# Mutating an antibody Fv against a helix-turn-helix protein

The antibody covers a surface of helix, strand and loop on a helix-turn-helix protein from Segatella oulorum, where aromatic side chains lie among charged ones.

Target sequence, possibly one domain of the protein: MEKVIMKAARTDNGYCCACDLIPRWVVAYDGDINGFKDYVKESIEFYVEGRKKDGEPYNPIFDGKYCIVYDFDIPTLLDYYRGIFSFAALQTITGINQKQLAHYASGSSSPRPKQISKIKDGLRKLAKDIEMVTV

Starting Fv: VH: EVQLQQSGAELVKAGASVKLSCPASGLTSRILTMHWVKQRPEQGLEWIGRILGRNGITKFDPKFQGKATITADTSSNTAYLQLSSLTSEDTAVYYCAREYIYGFDYWGQGTTLTVSS VL: DIQMTQSSSSFSVSLGDRVTITCKATEDILYQLAWYQQKPGSAPRLLISGADELKTGVPSRFSGSGSGKDYTLSITSLQTEDVATYYCQQNLLGTATFGGGTKLEIK

Structure prediction before any mutation:
């Protein structure tokens, strides 16, 4: 399945994102993260419909099966997962002290590349473990 | 085809309020964001504000805060502009316009509002 | 708040001229700029979006360019039907602001 990467960040009242596959396109949405993800999907569909109607070119990835993958900055990523996990749980997942994670989430401290790797690798390891658990 | 069929001309007394409508129609039309634009006689275009179809959240140019209210009825695909405490400066043509991701690709025909003293 | 300034309110032009209309934003608008044509008694018509993407049905003598805060609309070989008022518009992050407009008039 092809992946469409959306570089995303928080705004004052919501989120914004951009995609290399649609040059100079910026999507902005006022509202929560789930509404934003739905709005991004709708915006892509709207863009493709318009291009097709007008006979204008667009990246052929959008004609097939694809999934949207969000590339968050670290504050946005941690805020996204804090709705599911406590900072204590995120400490278990990442190996980073929960007070330090809180500073990363607020933006009062910025993680160095090694800390960014711990966050990413911890979350990826959890995702793989979840795939191997059945009921 | 998307069509934005705005309500008809209005003649309203100063101090009153008015509510203008912008129903959208089309077999495959999808409107994520609707905008309202003001144009006084022989003057330029002024953005009033917009509404997000998904959640009804609005944004306004600061000049229209407290003057304009924008609402929508998603079941009828209609946006509304309400203007309060009308003065002669509100005499203008009011357009609704659909946002396509790079600009406003469909515009209503405009509704002329005349505010009498 | 982002403001948009068009450098001229009107141009006197001759048929066949090359016309350039400039538009300046108070902040970087990341190519989120559109150009509209408006004739008397009609709603504006979208010509160019994303600073340089010509809309289907718009003659190829129209073009757009620019980046950052500074953008231009060009018309090569001006024709009679191009006599109109032209507006730029920023549309970054869910807001919009129009320039003051530039009216083209035949000499």
């Amino acid at each position: 399945m092809e992946k469409v990467i959306m570089k995303a960040a928080r705004t004052d009242n919501g989120y914004c994102c951009a995609c290399d596959l649609i040059p100079r396109w910026v999507v902005a949405y006022d509202g929560d993260i789930n509404g934003f993800k739905d709005y991004v999907k709708e915006s892509i569909e709207f863009y493709v419909e318009g291009r097709k109607k007008d006979g204008e070119p667009y990246n052929p990835i959008f004609d097939g099966k694809y999934c949207i993958v969000y590339d968050f900055d670290i504050p946005t990523l941690l805020d996204y997962y804090r709705g599911i996990f406590s900072f204590a749980a995120l400490q278990t997942i990442t190996g980073i002290n929960q007070k330090q994670l809180a500073h990363y989430a607020s933006g009062s401290s910025s993680p160095r590349p090694k800390q960014i790797s711990k966050i990413k690798d911890g979350l990826r390891k959890l995702a793989k473990d979840i795939e191997m658990v059945t009921v | 085809e998307v069509q934005l069929q705005q309500s008809g001309a209005e003649l309203v007394k100063a101090g009153a309020s008015v509510k203008l409508s912008c129903p959208a129609s089309g077999l495959t039309s999808r409107i994520l964001t609707m905008h309202w634009v003001k144009q006084r006689p022989e003057q330029g275009l002024e953005w009033i504000g917009r509404i997000l179809g998904r959640n009804g959240i609005t944004k306004f140019d600061p000049k229209f805060q407290g003057k304009a209210t924008i609402t929508a009825d998603t079941s009828s695909n209609t946006a509304y502009l309400q203007l309060s405490s009308l003065t002669s400066e509100d005499t203008a043509v009011y357009y609704c316009a659909r946002e396509y991701i790079y600009g406003f690709d469909y515009w209503g025909q405009g509704t002329t509002l005349t505010v009498s003293s | 708040d982002i403001q948009m300034t068009q450098s001229s309110s009107s141009f006197s032009v001759s048929l066949g001229d090359r016309v350039t209309i400039t538009c300046k934003a108070t902040e970087d608008i990341l190519y989120q700029l559109a150009w509209y044509q408006q004739k008397p008694g009609s709603a504006p018509r979208l010509l160019i979006s994303g600073a340089d993407e010509l809309k289907t049905g718009v003659p190829s003598r129209f073009s757009g360019s620019g980046s950052g805060k500074d953008y231009t609309l060009s018309i090569t070989s001006l024709q009679t039907e191009d006599v109109a008022t032209y507006y730029c518009q920023q549309n970054l992050l869910g807001t919009a602001t129009f320039g003051g407009g530039t009216k083209l008039e035949i000499k």

The structures, and every verdict on whether a mutation helps, hurts or leaves binding alone, come from computation rather than measurement. Each trial is compared with the parent, the best design so far. Antibody residues are marked VH or VL, and unmarked residues belong to the target. Numbering is sequential along each chain.

## Trial 1

What do VH Y106E in CDR-H3 and VL G94R in CDR-L3 do together?

They are expected to reduce affinity and are dropped. VH Y106 only grazes K53, as VL G94 does A28. The variant cannot be placed reliably, so its contacts offer no explanation.

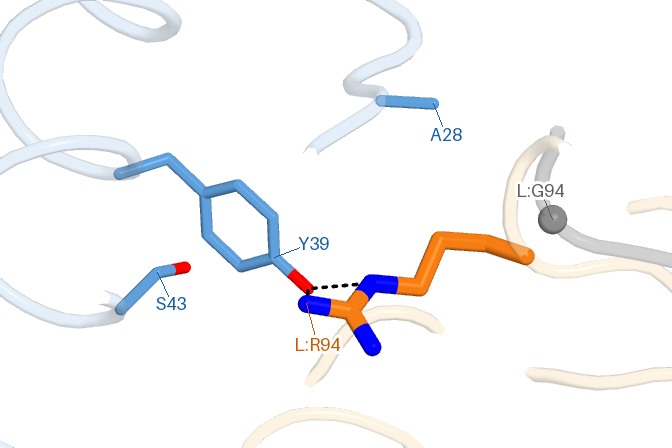
VL G94R near A28, Y39 and S43, with the old residue gray, the new one orange and the target's residues blue. Throughout, dashed lines are the polar contacts of just the one model drawn; the text follows the consensus of the predictions, so the two can differ.

## Trial 2

How do VH E99R and Y102L in CDR-H3 fare with VL Q32Y in CDR-L1 and VL T56S in CDR-L2?

The variant ranks far lower, so the parent stays. In the parent, VH Y102 and VL Q32 hydrogen-bond to the backbone of P23 and R24 and rest against W25 and V26, respectively. VL T56 hydrogen-bonds to E56, while VH E99 just brushes F46. Disturbing these bonds may be costly, but no dependable pose shows what replaces them.

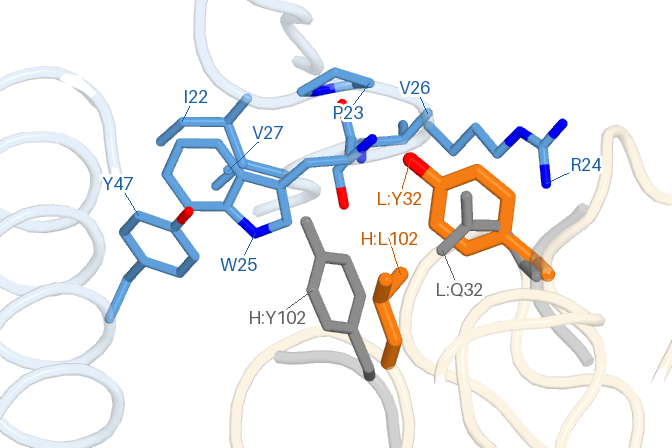
VL Q32Y and VH Y102L, overlaid on the parent's pose, near P23, R24, W25 and V26.

## Trial 3

What follows from VH R98V and I101L, both in CDR-H3?

The predicted effect is negative, and neither is kept. Leucine preserves the packing against W25 and Y47, but the short valine loses arginine's contact with F46. VH Y100 also loses its hydrogen bond to the Y47 backbone, suggesting a looser hold on this helix.

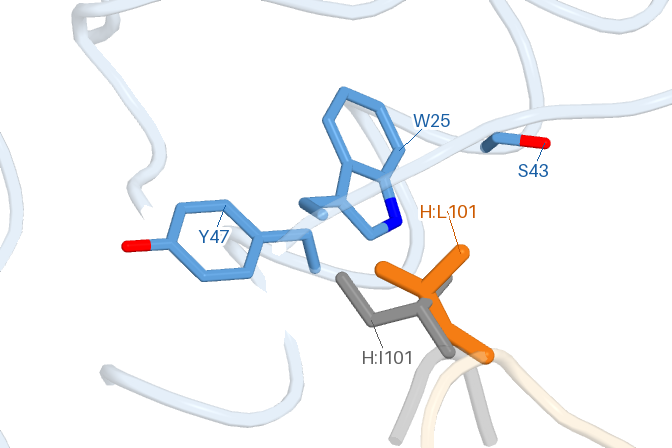
VH I101L beside W25, S43 and Y47.

## Trial 4

Where do VH I101P and Y102F in CDR-H3 leave the design?

It comes out ahead in the prediction and becomes the parent. Proline retains the contacts with W25 and Y47. Phenylalanine gives up tyrosine's hydrogen bond to the P23 backbone but touches I22 and Y47 as well as W25, so wider nonpolar packing may outweigh the loss. Elsewhere, VL K55 gains a salt bridge to E56.

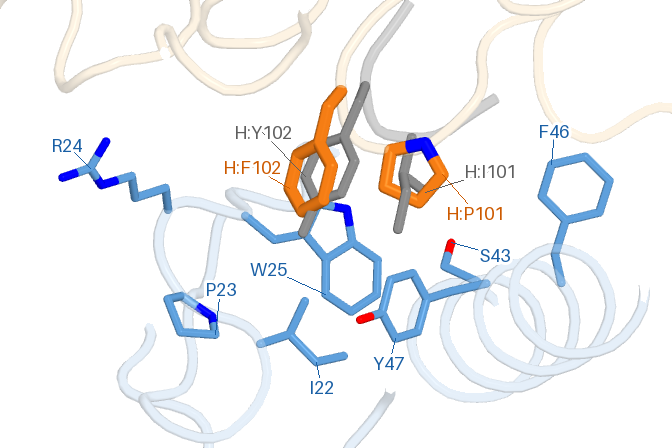
VH I101P and Y102F among I22, W25, F46 and Y47.

## Trial 5

What happens with VH N55Y in CDR-H2 and VH F102M in CDR-H3?

The pair is expected to enhance affinity and is carried forward. Asparagine's hydrogen bonds to Y29 and the D30 backbone give way to a tyrosine lying against Y29, D38 and Y39, bonded to E42 and the backbone of D38 and Y39. That longer reach may compensate for VH R54 losing its salt bridge to D38. Methionine keeps W25 and trades I22 and Y47 for R24.

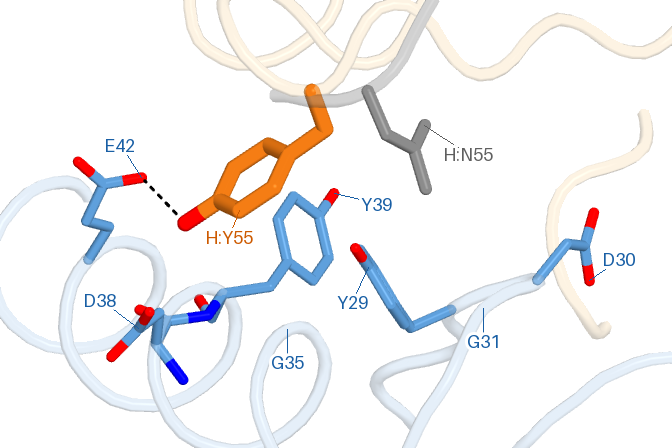
VH N55Y with Y29, D30, D38, Y39 and E42.

## Trial 6

How does the design respond to VH Y55L in CDR-H2 and VL Y31N in CDR-L1?

It is expected to be a much weaker binder and is discarded. Leucine has no hydroxyl to make tyrosine's hydrogen bonds and touches only Y29, while VL N31 loses the packing against R24. VH Y100 also loses its bonds to the Y47 and R51 backbone, so the cost may be spread across the interface.

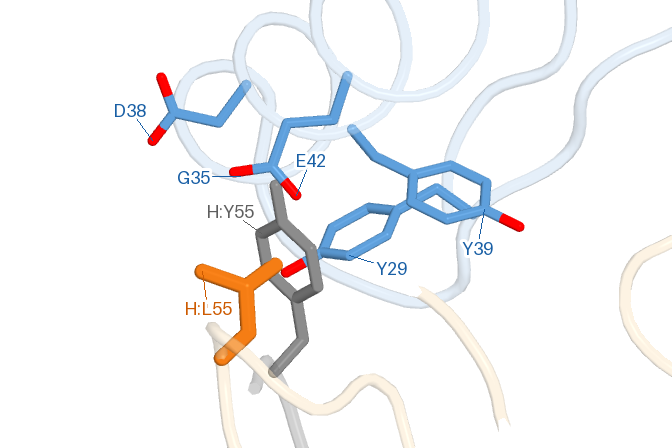
VH Y55L near Y29, D38, Y39 and E42.

## Trial 7

What comes of combining VH R30S in CDR-H1, VH Y55L and I57T in CDR-H2, and VH Y100Q in CDR-H3?

The predicted effect is strongly negative, and the parent stands. Serine forfeits a salt bridge to E49, leucine again keeps only Y29, and threonine lets go of Y29 and D30. Glutamine holds F46 but loses tyrosine's contacts with Y47, G50 and R51. Each smaller side chain sheds contacts, so none can be blamed alone.

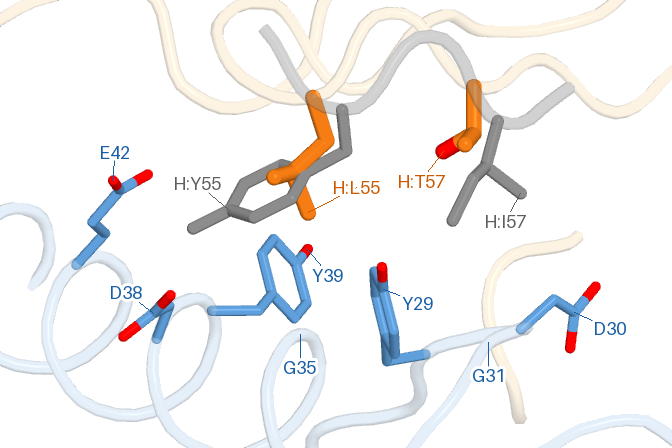
VH Y55L and I57T near Y29, D30, D38 and Y39.

## Trial 8

How does VH T33K in CDR-H1 perform alongside VH L52Q, G53H and Y55N in CDR-H2?

This design ranks higher and is the new parent. Lysine exchanges threonine's hydrogen bond to Y39 for one to the A28 backbone. Glutamine keeps leucine's contact with Y29, leaves Y39 and bonds to the D30 backbone. The restored asparagine surrenders tyrosine's helix contacts but bonds to Y29 and the D30 backbone, and VH R54 regains its salt bridge to D38.

Like the glycine it replaces, VH H53 makes no lasting contact. Polar side chains plausibly suit this strand's available backbone groups, though no mutation is tested alone.

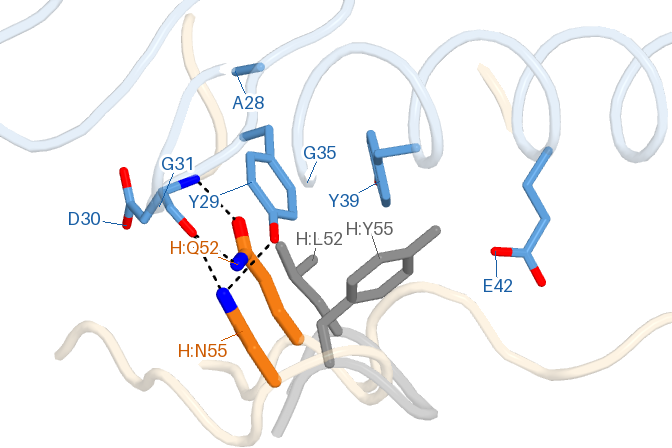
VH Y55N and L52Q near A28, Y29, D30 and Y39.

## Trial 9

What is the effect of VH R50F and I57E in CDR-H2, VL Y31D in CDR-L1 and VL A51G in CDR-L2?

The set is expected to reduce affinity and is not kept. Phenylalanine removes a salt bridge to D30, and glutamate puts a negative charge where isoleucine meets that same aspartate, probably repelling it. VH Q52 loses its hold on D30 too. VL D31 still touches R24, whereas VL G51 loses alanine's faint contact there.

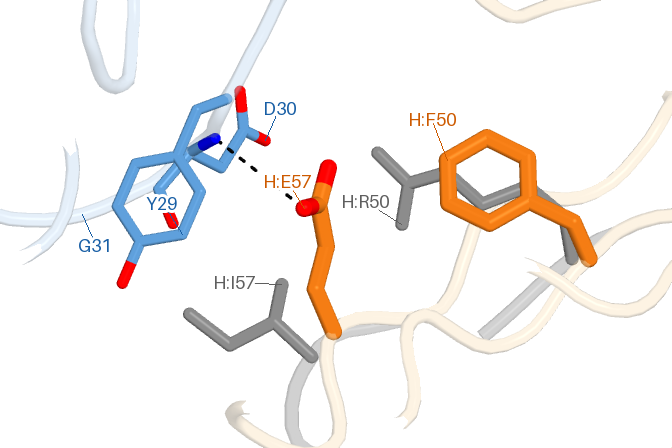
VH I57E and R50F beside Y29, D30 and G31.

## Trial 10

How do VL D52W in CDR-L2 and VL L93V in CDR-L3 compare with the parent?

Predicted affinity is about the same, so the parent is retained. Tryptophan replaces a salt bridge to R24 with packing against it, and valine touches A28 where leucine touches C16. The exchanges may each be neutral, or they may cancel.

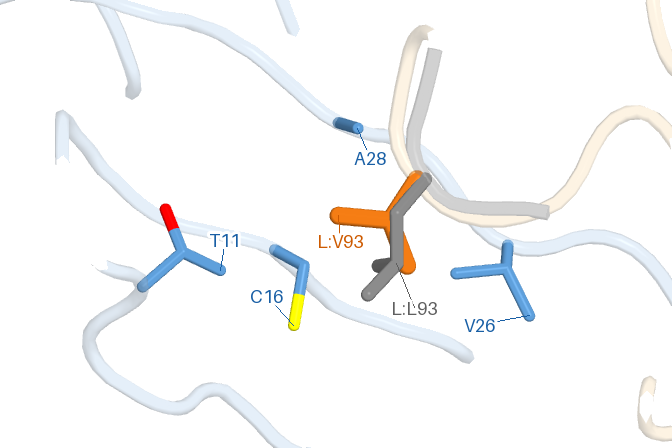
VL L93V near C16, V26 and A28.

## Trial 11

What results from VH R50L in CDR-H2, VH R98S and M102F in CDR-H3, and VL G50S in CDR-L2?

The variant comes out behind in the prediction and is set aside. Replacing the arginines removes a salt bridge to D30 and packing against F46. Methionine lies against R24 and W25, but phenylalanine here only skims R24, unlike in trial 4, so its fit seems to depend on its neighbours. VL S50 keeps glycine's backbone hydrogen bond to R24 and adds packing, apparently too little to compensate.

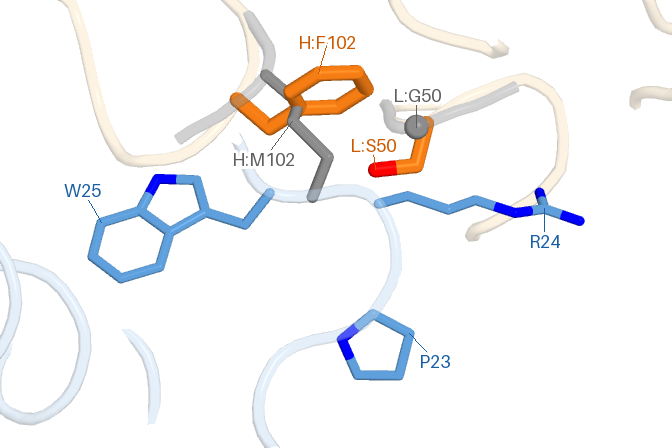
VH M102F and VL G50S around P23, R24 and W25.

## Trial 12

Where does a design with VH L32A in CDR-H1 and VL Y31F in CDR-L1 rank?

It ranks lower, leaving the parent in place. Leucine spans Y39, E42, S43 and F46, and alanine holds none of them, although VH I31 picks up Y39 and E42. Phenylalanine preserves the contact with R24, making the missing leucine the likelier cause.

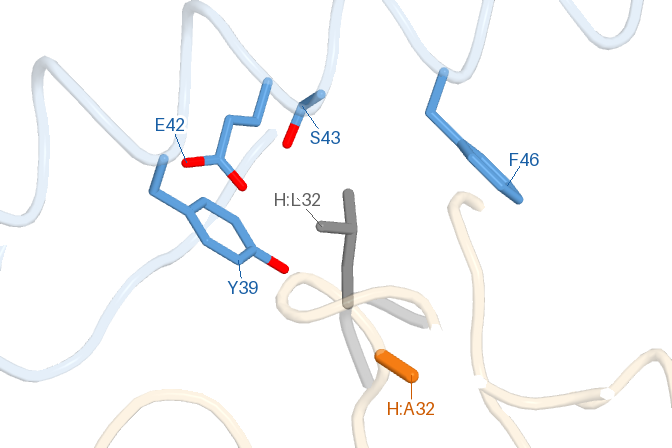
VH L32A facing Y39, E42, S43 and F46.

## Trial 13

What do VH N55L in CDR-H2 and VL L93H in CDR-L3 bring?

They are expected to give a weaker binder and are dropped. Leucine still touches Y29, but its nonpolar side chain cannot make asparagine's hydrogen bonds to Y29 and the D30 backbone. Histidine loses the packing of VL L93 against C16. Either loss could contribute.

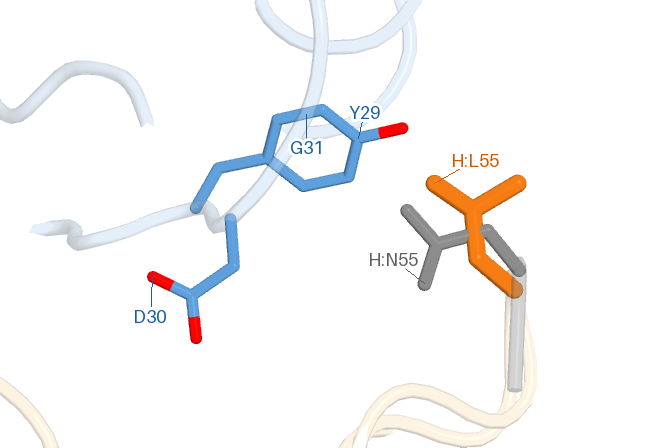
VH N55L next to Y29, D30 and G31.

## Trial 14

How do VH R50H and R54K in CDR-H2 fare with VH P101Q in CDR-H3 and VL T56R in CDR-L2?

The predicted effect is roughly neutral, and the parent remains. The CDR-H2 mutations remove salt bridges to D30, D38 and E42, while glutamine keeps W25 and Y47 but not F46. VL R56 trades threonine's hydrogen bonds with D54 and E56 for a salt bridge to D54. The contacts do not explain why these losses cost so little.

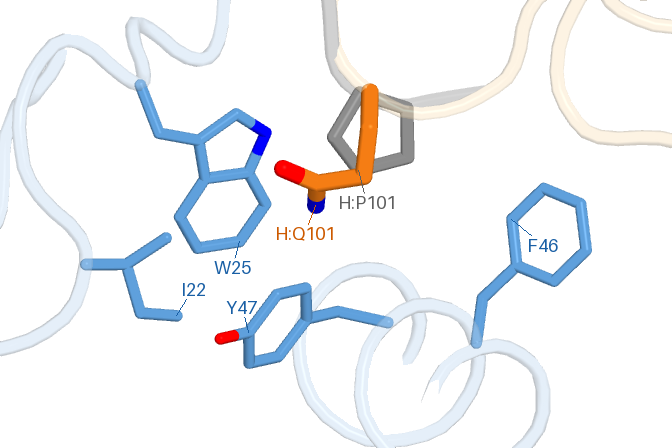
VH P101Q among I22, W25, F46 and Y47.

## The final design

The best design is the one from trial 8, carrying VH T33K, L52Q, G53H, I101P and Y102M relative to the start, with VL unchanged. It ranks far higher than the starting Fv, and its interface is predicted with moderate confidence.

Final Fv: VH: EVQLQQSGAELVKAGASVKLSCPASGLTSRILKMHWVKQRPEQGLEWIGRIQHRNGITKFDPKFQGKATITADTSSNTAYLQLSSLTSEDTAVYYCAREYPMGFDYWGQGTTLTVSS VL: DIQMTQSSSSFSVSLGDRVTITCKATEDILYQLAWYQQKPGSAPRLLISGADELKTGVPSRFSGSGSGKDYTLSITSLQTEDVATYYCQQNLLGTATFGGGTKLEIK

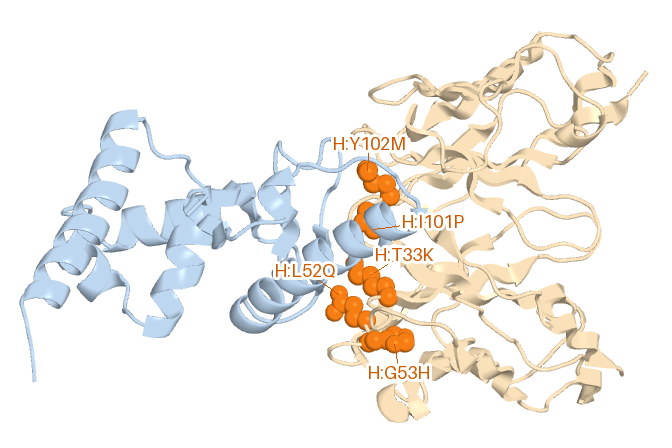
The final complex, with the target pale blue, the antibody pale orange and the side chains that differ from the start as orange spheres.

## What this target wants from a binder

The predictions favor substantial packing against the target's aromatic residues: VH L32 on Y39 and F46, VH R98 on F46, VH Y100 on F46 and Y47, and nonpolar VH P101 and M102 on W25. Along the strand from A28 to D30, they favor hydrogen-bonding side chains, as in the combination of VH K33, Q52 and N55. Tyrosine also serves at VH position 55, by reaching the helix.

Salt bridges appear more negotiable, since those of VH R50, VH R54 and VL D52 can go with little predicted change in some combinations.

The predictions argue against leucine at VH position 55, smaller side chains at VH positions 32, 98 and 100, and an acidic residue beside D30. Because every trial combines mutations, each of these preferences remains an inference.